# Fitting a nanobody to a helical site on a CdiI protein

How does a protein hold on to a surface that is both oily and charged? Aromatic rings favor nonpolar cover, while carboxylates need water or a polar partner, and this site sets them side by side. Our target is a CdiI immunity protein domain-containing protein from Actinomycetes, and our binder is a nanobody. Everything here about structure and binding comes from computational prediction, without any measurement.

The target sequence: MISEGLQDFLTSYCGADEDMAETRRIMQGEAGAYFAPWLKPELDAAIADQSVSPEQARYLMSRRFGNAEEVAEWLAGLRREWFG

The starting nanobody: QVQLQESGGGLVQAGGSLRLSCAASAADLDLQLMGWYRQAPGKERAAAAAAFRNGIIFAADSVKGRFTISRDNAKNTVYLQMNSLKPEDTAVYYCAALRRRGSKRFYWGQGTQVTVSS

A model of the two together, with the target as the first chain:
């Protein structure tokens, strides 16, 4: 049960049709200061709780995963890439 | 493409107040965030305050308690109420916006000068 804010972020910035290199540049650039204070803790919780199912990932992002652990591992990669 | 129109800058004495406005326009306007950066003479541009579509607010430590950001979704406008102004708040204030979908880059206004005299 991830927040509506995180759901909207995954749809808007992490969807399969989005350029993830652009999203990375946004998160690592000037805008990152605005996102990190709220986005980092929400990602951490979603990763730890494995709270994004493969069905949610498909619905929100149009991305396919085999199970919730795979989704969490993918999110952890992004979180590490963006915020260290 | 997003076009941003800033207003409300000017000269004010220390302790005074100003209210900045920034109106956004574009076809299919849907902004993830609208906010303000500022650039003081000889310094790099720095984030001042921003308002997210989801209601989350950012404010830099240097302005917390003095600056209040608000957003009027009906007018696609963000406001920065600047109180208790100090000479170190002197800067060009740039409105910035980030689209929710499409191109993931900041769109910038032209800037409005704020000058705080002692």
């Amino acid at each position: 049960m991830i927040s509506e804010g995180l759901q909207d972020f995954l749809t808007s910035y992490c969807g399969a049709d989005e350029d993830m290199a652009e999203t990375r540049r946004i998160m690592q650039g000037e805008a990152g200061a605005y996102f990190a204070p709220w986005l980092k803790p929400e990602l951490d919780a979603a990763i730890a709780d494995q709270s994004v199912s493969p069905e949610q990932a498909r619905y929100l992002m149009s991305r396919r995963f085999g199970n919730a652990e795979e989704v969490a591992e993918w999110l952890a990669g992004l979180r590490r890439e963006w915020f260290g | 493409q997003v076009q941003l129109q800033e207003s409300g800058g000017g000269l004010v004495q220390a302790g005074g107040s100003l209210r900045l406005s920034c109106a956004a326009s574009a076809a299919d306007l849907d902004l993830q965030l609208m906010g303000w950066y500022r650039q003081a003479p000889g310094k790099e541009r720095a984030a001042a305050a921003a308002a997210f579509r989801n209601g989350i607010i950012f404010a830099a430590d240097s302005v917390k308690g003095r600056f209040t950001i608000s957003r009027d979704n009906a007018k696609n406008t963000v406001y920065l109420q600047m109180n208790s102004l100090k000479p170190e708040d002197t800067a060009v204030y740039y409105c910035a916006a980030l689209r929710r979908r499409g191109s993931k880059r900041f769109y910038w206004g032209q800037g409005t000068q704020v000058t705080v005299s002692s």

Numbering is sequential along each chain, with no antibody scheme. The target's mostly helical site offers the aromatics Y13, Y34, F35 and W38, along with the acids D8, E18, E22 and E30. We compare each variant with the baseline, meaning the best design so far.

## CDR3 and CDR2, from the acids to the aromatics

We begin in CDR3 with K104W, and predicted affinity is compromised. The lysine lies along target Y13, E22 and I26, hydrogen-bonds to the backbone of S12 and forms a salt bridge with E18. With tryptophan, no reliable pose emerges. A rigid, neutral ring is probably a poor substitute for a flexible chain with a charged tip.

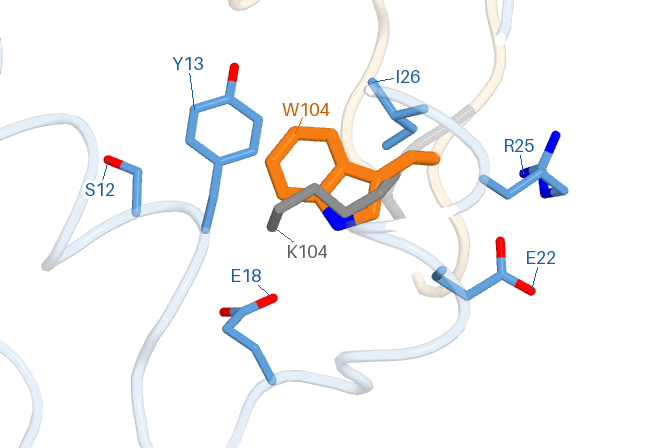
K104W near target S12, Y13, E18 and E22, with the old side chain gray, the new one orange and target residues blue. Each close-up shows one of several predicted models, with close polar atoms joined by dashes; the text goes by what most predictions agree on, which may be fewer bonds.

R100S, in the same loop, is predicted to be a neutral change. Arginine pairs with target D8 and hydrogen-bonds to S12, whereas serine only grazes S12 and Y13. But binder Q32 now bonds to D8, and binder R53 engages both D8 and S12, which may compensate. We keep the baseline.

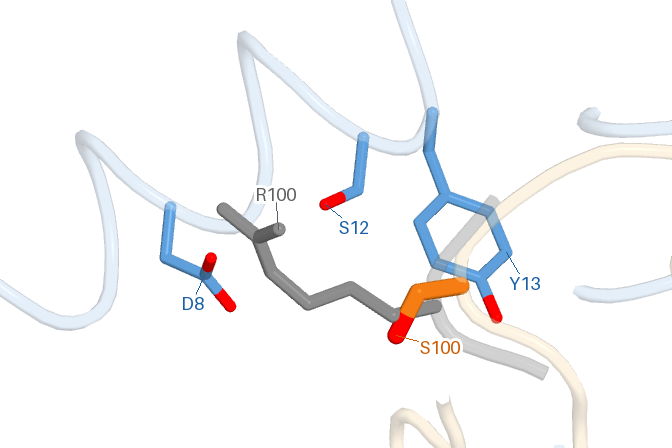
R100S beside target D8, S12 and Y13.

The binder bearing I56Y/R99Q is expected to stick about as well as the baseline, so neither replacement stays. In CDR2, tyrosine keeps isoleucine's contact with target W38 and adds a hydrogen bond to E42. In CDR3, position 99 bonds to target Y13 through the backbone, which glutamine can do just as arginine does.

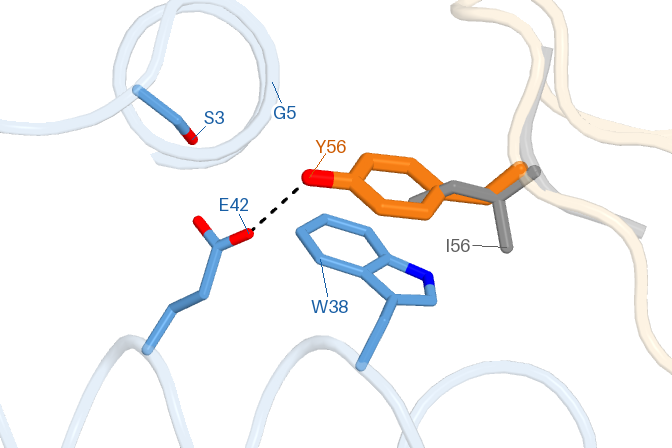
I56Y with target W38 and E42.

Our model estimates that R100F diminishes binding. Phenylalanine cannot reproduce arginine's polar bonds to target D8 and S12, and the complex has no dependable pose. Since serine is tolerated, the trouble may be a bulky nonpolar ring at a polar spot, more than the missing charge.

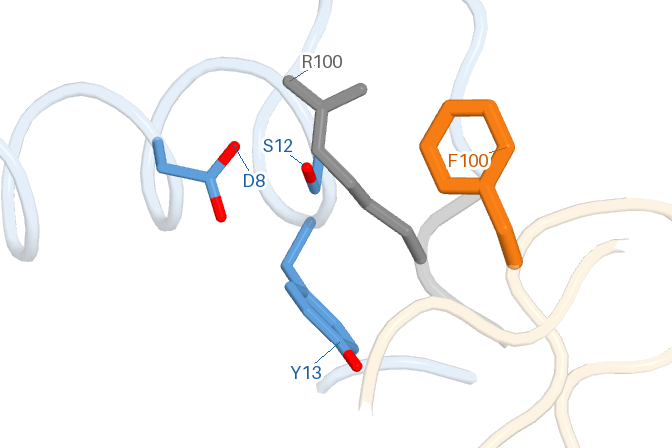
R100F with target D8, S12 and Y13.

With F52Y in CDR2, the modelled complex holds less tightly than the baseline. Phenylalanine nestles among target Y34, F35 and W38. Tyrosine keeps those neighbors and adds hydrogen bonds to W38 and to the backbone of Y34 and F35. Why doesn't that help? The contacts don't tell us, though the bonds may fail to repay the cost of stripping water from the hydroxyl.

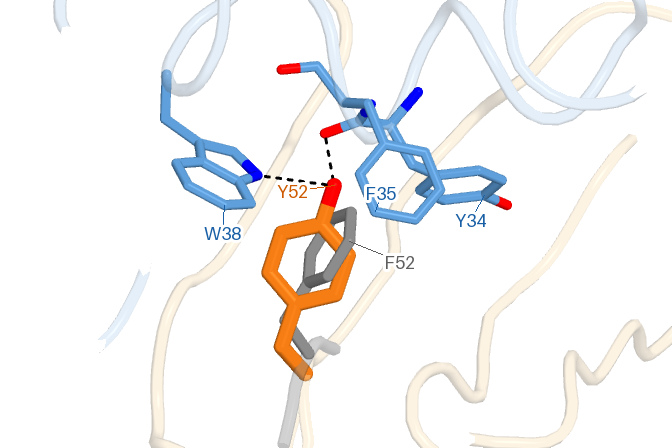
F52Y among target Y34, F35 and W38.

For L98R in CDR3, predicted affinity is severely compromised. Leucine rests against target Y13, I26 and F35, and with arginine the binder's placement becomes uncertain. The likely problem is a charge pushed into a hydrophobic patch, however acidic the surrounding surface may be.

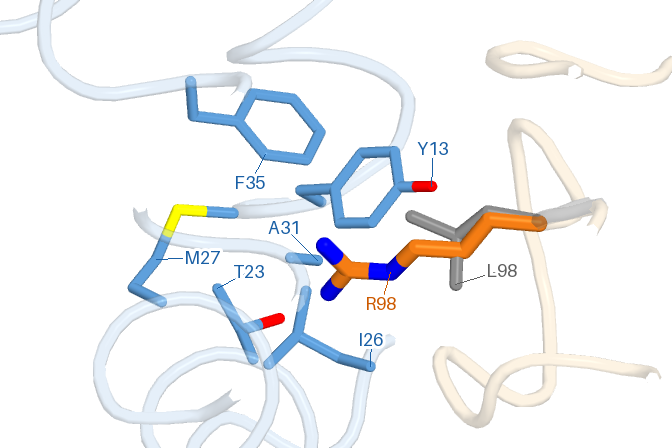
L98R laid onto the earlier design's pose, near target Y13, I26 and F35.

Introduced into CDR2, R53Y is neutral for predicted binding and is not retained. The arginine only brushes target D8, and tyrosine finds no lasting partner. There seems to be little here to lose.

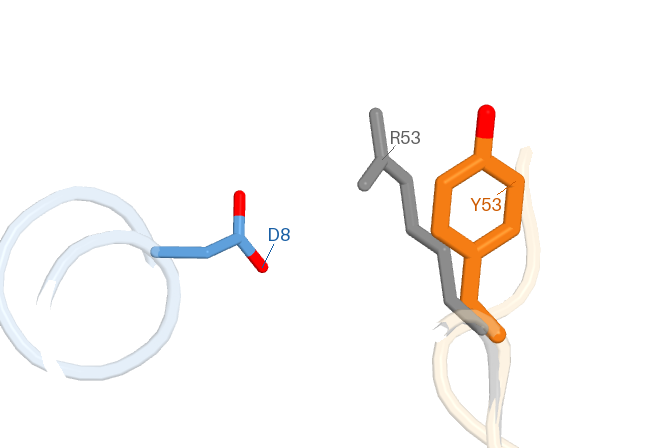
R53Y near target D8.

## The hydrophobic middle and its borders

The binder bearing Q32I, in CDR1, is predicted to stick better than the baseline. Both side chains lean on target Y13, and binder L33 actually loses its contact with target F35. The gain plausibly comes from the quality of the contact, with a hydrocarbon replacing a polar amide beside an aromatic ring. Q32I enters the baseline.

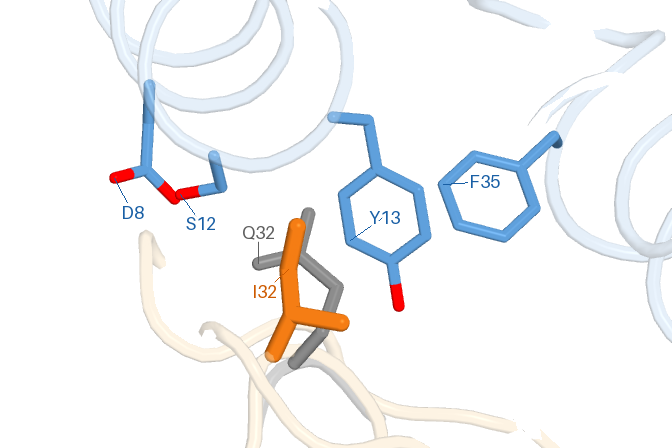
Q32I with target Y13 and nearby D8, S12 and F35.

Our model estimates that L98M greatly diminishes binding. In this baseline, leucine touches target I26 and F35. Methionine keeps I26 and reaches Y13 and A31 but leaves F35, while binder K104 slips off target E22. Being hydrophobic is apparently not enough, and leucine's branched shape may matter.

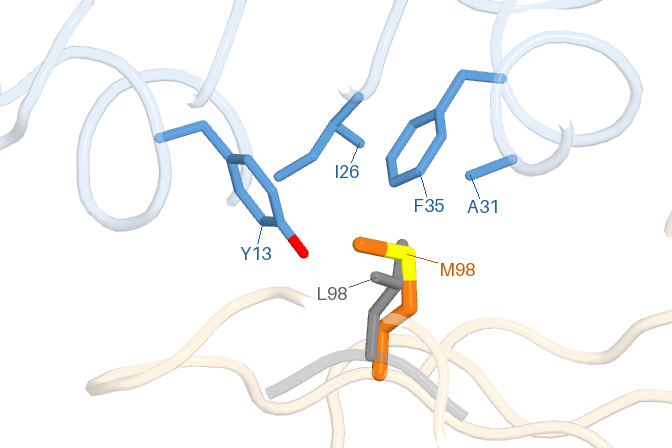
L98M among target Y13, I26, A31 and F35.

The complex with L33Y, in CDR1, is computed to bind far less tightly. Leucine contacts target Y34, and tyrosine touches F35 as well, but binder F106 loses contact with target E30. Perhaps the larger ring crowds this spot and shifts the binder, so an added contact can carry a cost elsewhere.

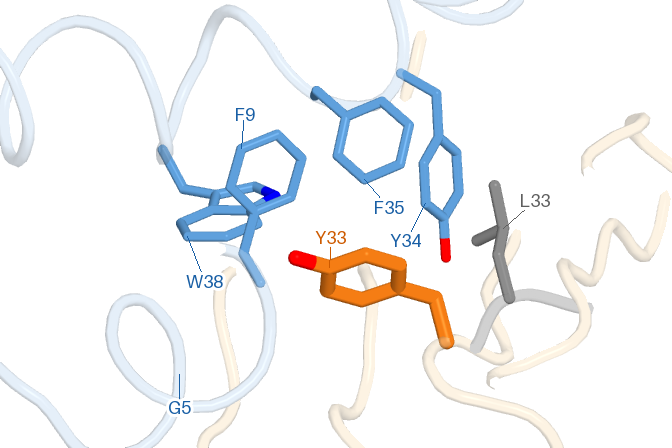
L33Y with target Y34, F35 and W38.

For L98M/K104L, predicted affinity is badly compromised, and no trustworthy pose remains. The pair replaces the leucine against target I26 and F35, and the lysine that bonds to S12, E18 and E22. Leucine at 104 cannot form a salt bridge, but L98M is already very costly alone, so we cannot tell how much K104L adds.

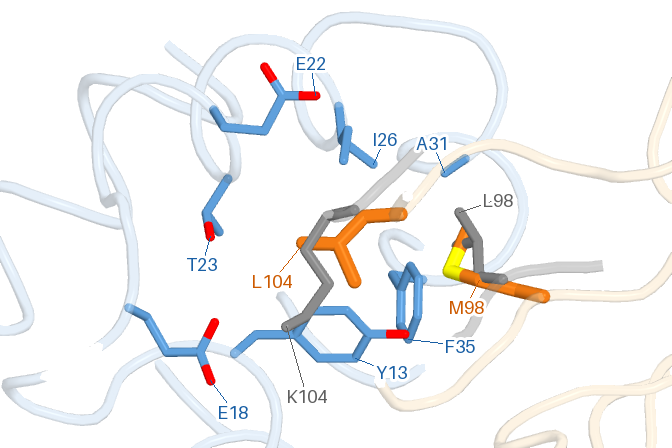
L98M/K104L near target Y13, E18, E22, I26 and F35.

F106L, in CDR3, is an improvement for predicted binding. Phenylalanine meets target E30, A31 and Y34, while leucine keeps E30 and A31 and gives up Y34. The lost contact does not explain a gain, but a smaller aliphatic group may settle more easily against this helix. We carry F106L forward with Q32I.

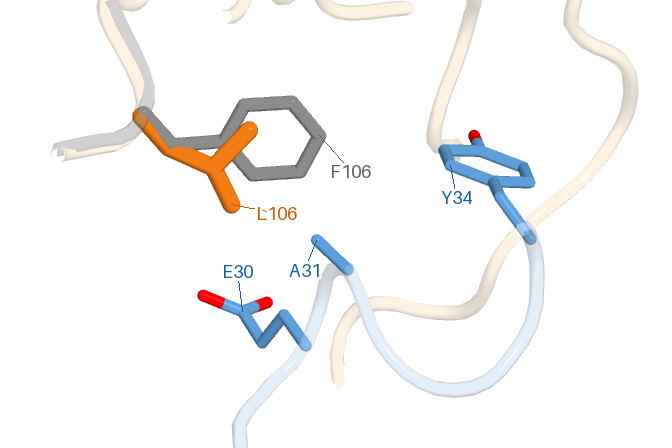
F106L against target E30, A31 and Y34.

## Around W38 and along CDR3

The binder bearing N54F/F58T, both in CDR2, is expected to stick better than the baseline. Asparagine 54 hardly reaches target G5, whereas phenylalanine covers G5, D8 and W38. Glycine has no side chain, which may leave room for a ring against the helix. At 58, threonine keeps contact with target Y34 but gives up P37. Binder framework residues A48 and A49 gain backbone hydrogen bonds to Y34, and binder R100 now also rests against D8. We cannot divide the credit, and both replacements join the baseline.

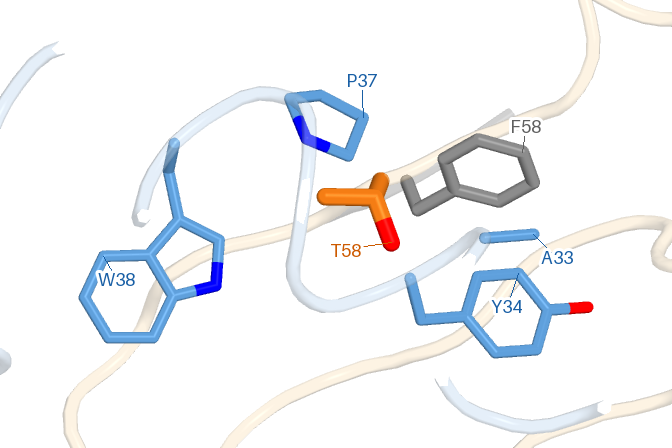
F58T near target Y34, P37 and W38.

Our model estimates that R101H/L106A, both in CDR3, sharply diminishes binding. Arginine 101 has no stable partner, while histidine touches target T11 and S12, and binder K104 gains contact with I26. Alanine 106, however, loses leucine's hold on target E30 and A31. That lost packing is the natural suspect, although neither replacement is tested alone.

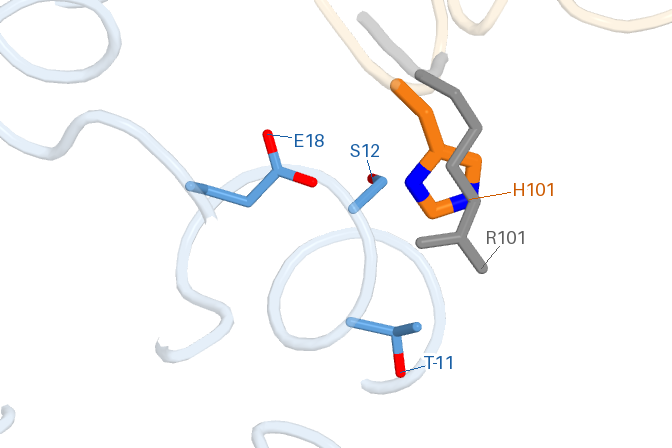
R101H near target T11, S12 and E18.

With S103P in CDR3, the modelled complex binds about as tightly as the baseline. Serine skims target E22, and proline makes no persistent contact. The loop seems to accept a more constrained backbone here without profiting from it, so serine stays.

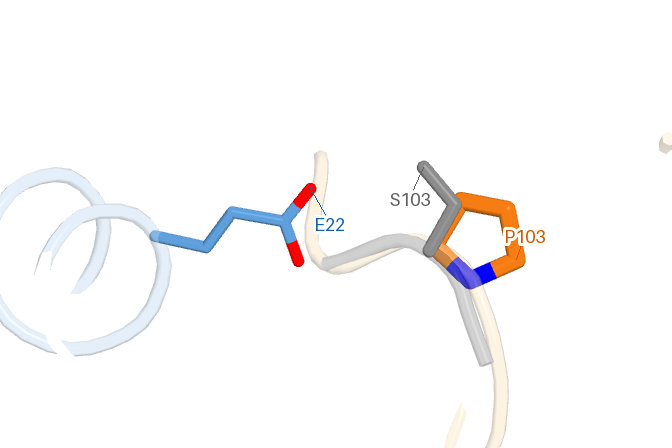
S103P near target E22.

For I56R/R101K, predicted affinity is essentially unaltered, and the baseline stands. Arginine 56 preserves contact with target W38 and adds a salt bridge to E42. Lysine 101 just grazes target T11, where arginine had no steady contact, and binder F54 loses touch with D8. As with tyrosine at 56, reaching E42 brings no evident net gain, possibly because water already satisfies that acid.

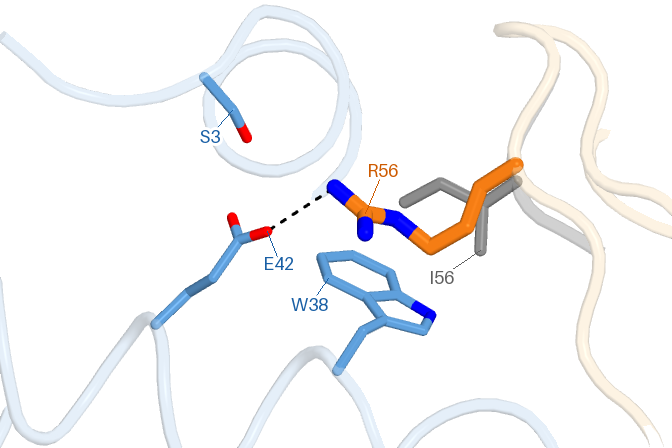
I56R with target W38 and E42.

L98T is a major setback for predicted binding. Threonine trades leucine's contacts with target I26 and F35 for a hydrogen bond to Y13. Binder I32 picks up target F35 and binder S103 bonds to E22, but these evidently do not make up the difference. Like the methionine result, this suggests that the patch needs a nonpolar side chain of the proper size and shape.

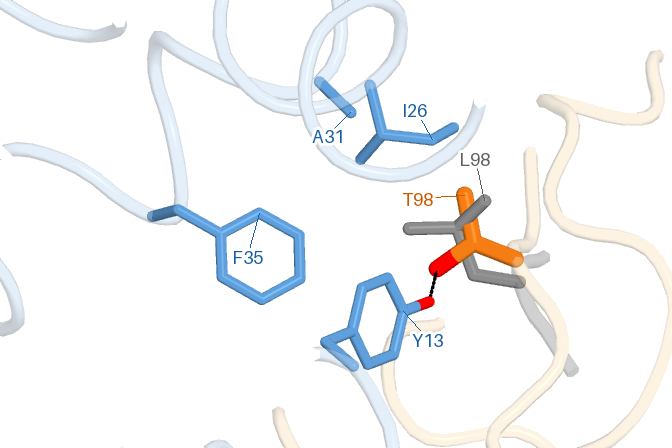
L98T among target Y13, I26, A31 and F35.

The binder bearing F52Y/F54Y is predicted to stick far worse than the baseline. Tyrosine 52 keeps its aromatic neighbors and again bonds to the backbone of target Y34 and F35. Tyrosine 54 keeps G5 and D8 and reaches E4, but loses W38. F52Y alone was unfavorable in an earlier baseline, so losing W38 may add to the damage, though F54Y is never isolated.

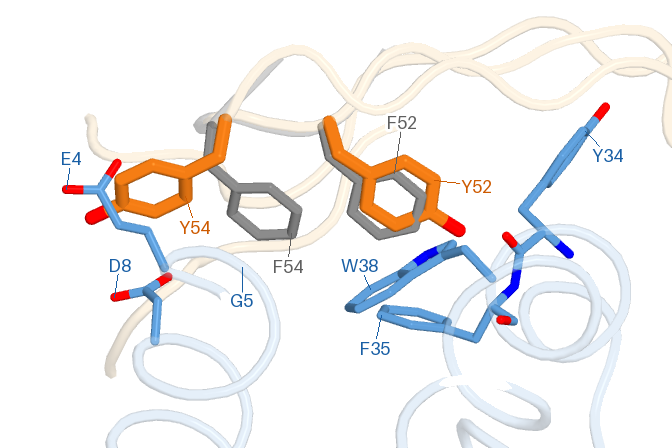
F52Y/F54Y with target E4, G5, D8, Y34, F35 and W38.

## What this surface asks of a binder

The best design overall carries Q32I/N54F/F58T/F106L. It is predicted to bind far better than the starting nanobody, with a confidently modelled interface.

Its sequence: QVQLQESGGGLVQAGGSLRLSCAASAADLDLILMGWYRQAPGKERAAAAAAFRFGIITAADSVKGRFTISRDNAKNTVYLQMNSLKPEDTAVYYCAALRRRGSKRLYWGQGTQVTVSS

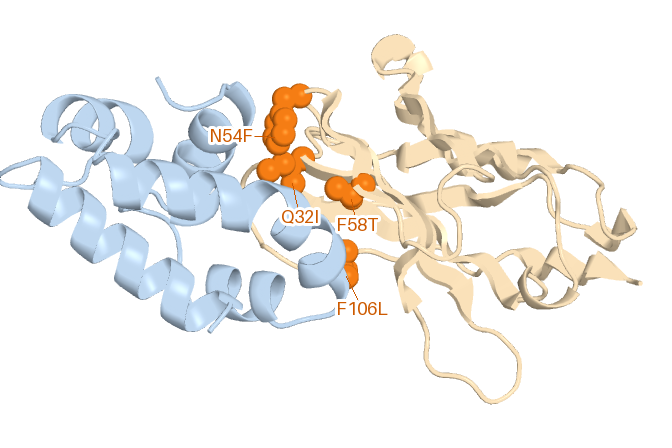
The whole final complex, with the target pale blue, the binder pale orange and side chains that differ from the start as orange spheres.

The predictions favor well-fitted nonpolar side chains over the target's hydrophobic residues. Leucine at binder position 98, against target I26 and F35, looks especially demanding. They also favor isoleucine at 32 against Y13, leucine at 33 against Y34, leucine at 106 against E30 and A31, and phenylalanine at 52 among Y34, F35 and W38. Phenylalanine at 54 and threonine at 58 are supported as a pair.

Around this center, the predictions favor keeping binder K104 for target S12, E18 and E22, and a polar residue at 100 near D8. The framework contributes too, though these contacts go untested: binder Y37, R45 and W108 meet target E30, while binder W36, A48 and A49 make backbone hydrogen bonds with Y34. Binder positions 53, 56, 99 and 103 appear more forgiving.

The predictions argue against charged, polar or unbranched replacements at 98, a bulky ring at 33, 100 or 104, a hydroxyl on the ring at 52, and probably shrinking 106 to alanine. On this surface, they reward a close nonpolar fit more than extra hydrogen bonds or salt bridges.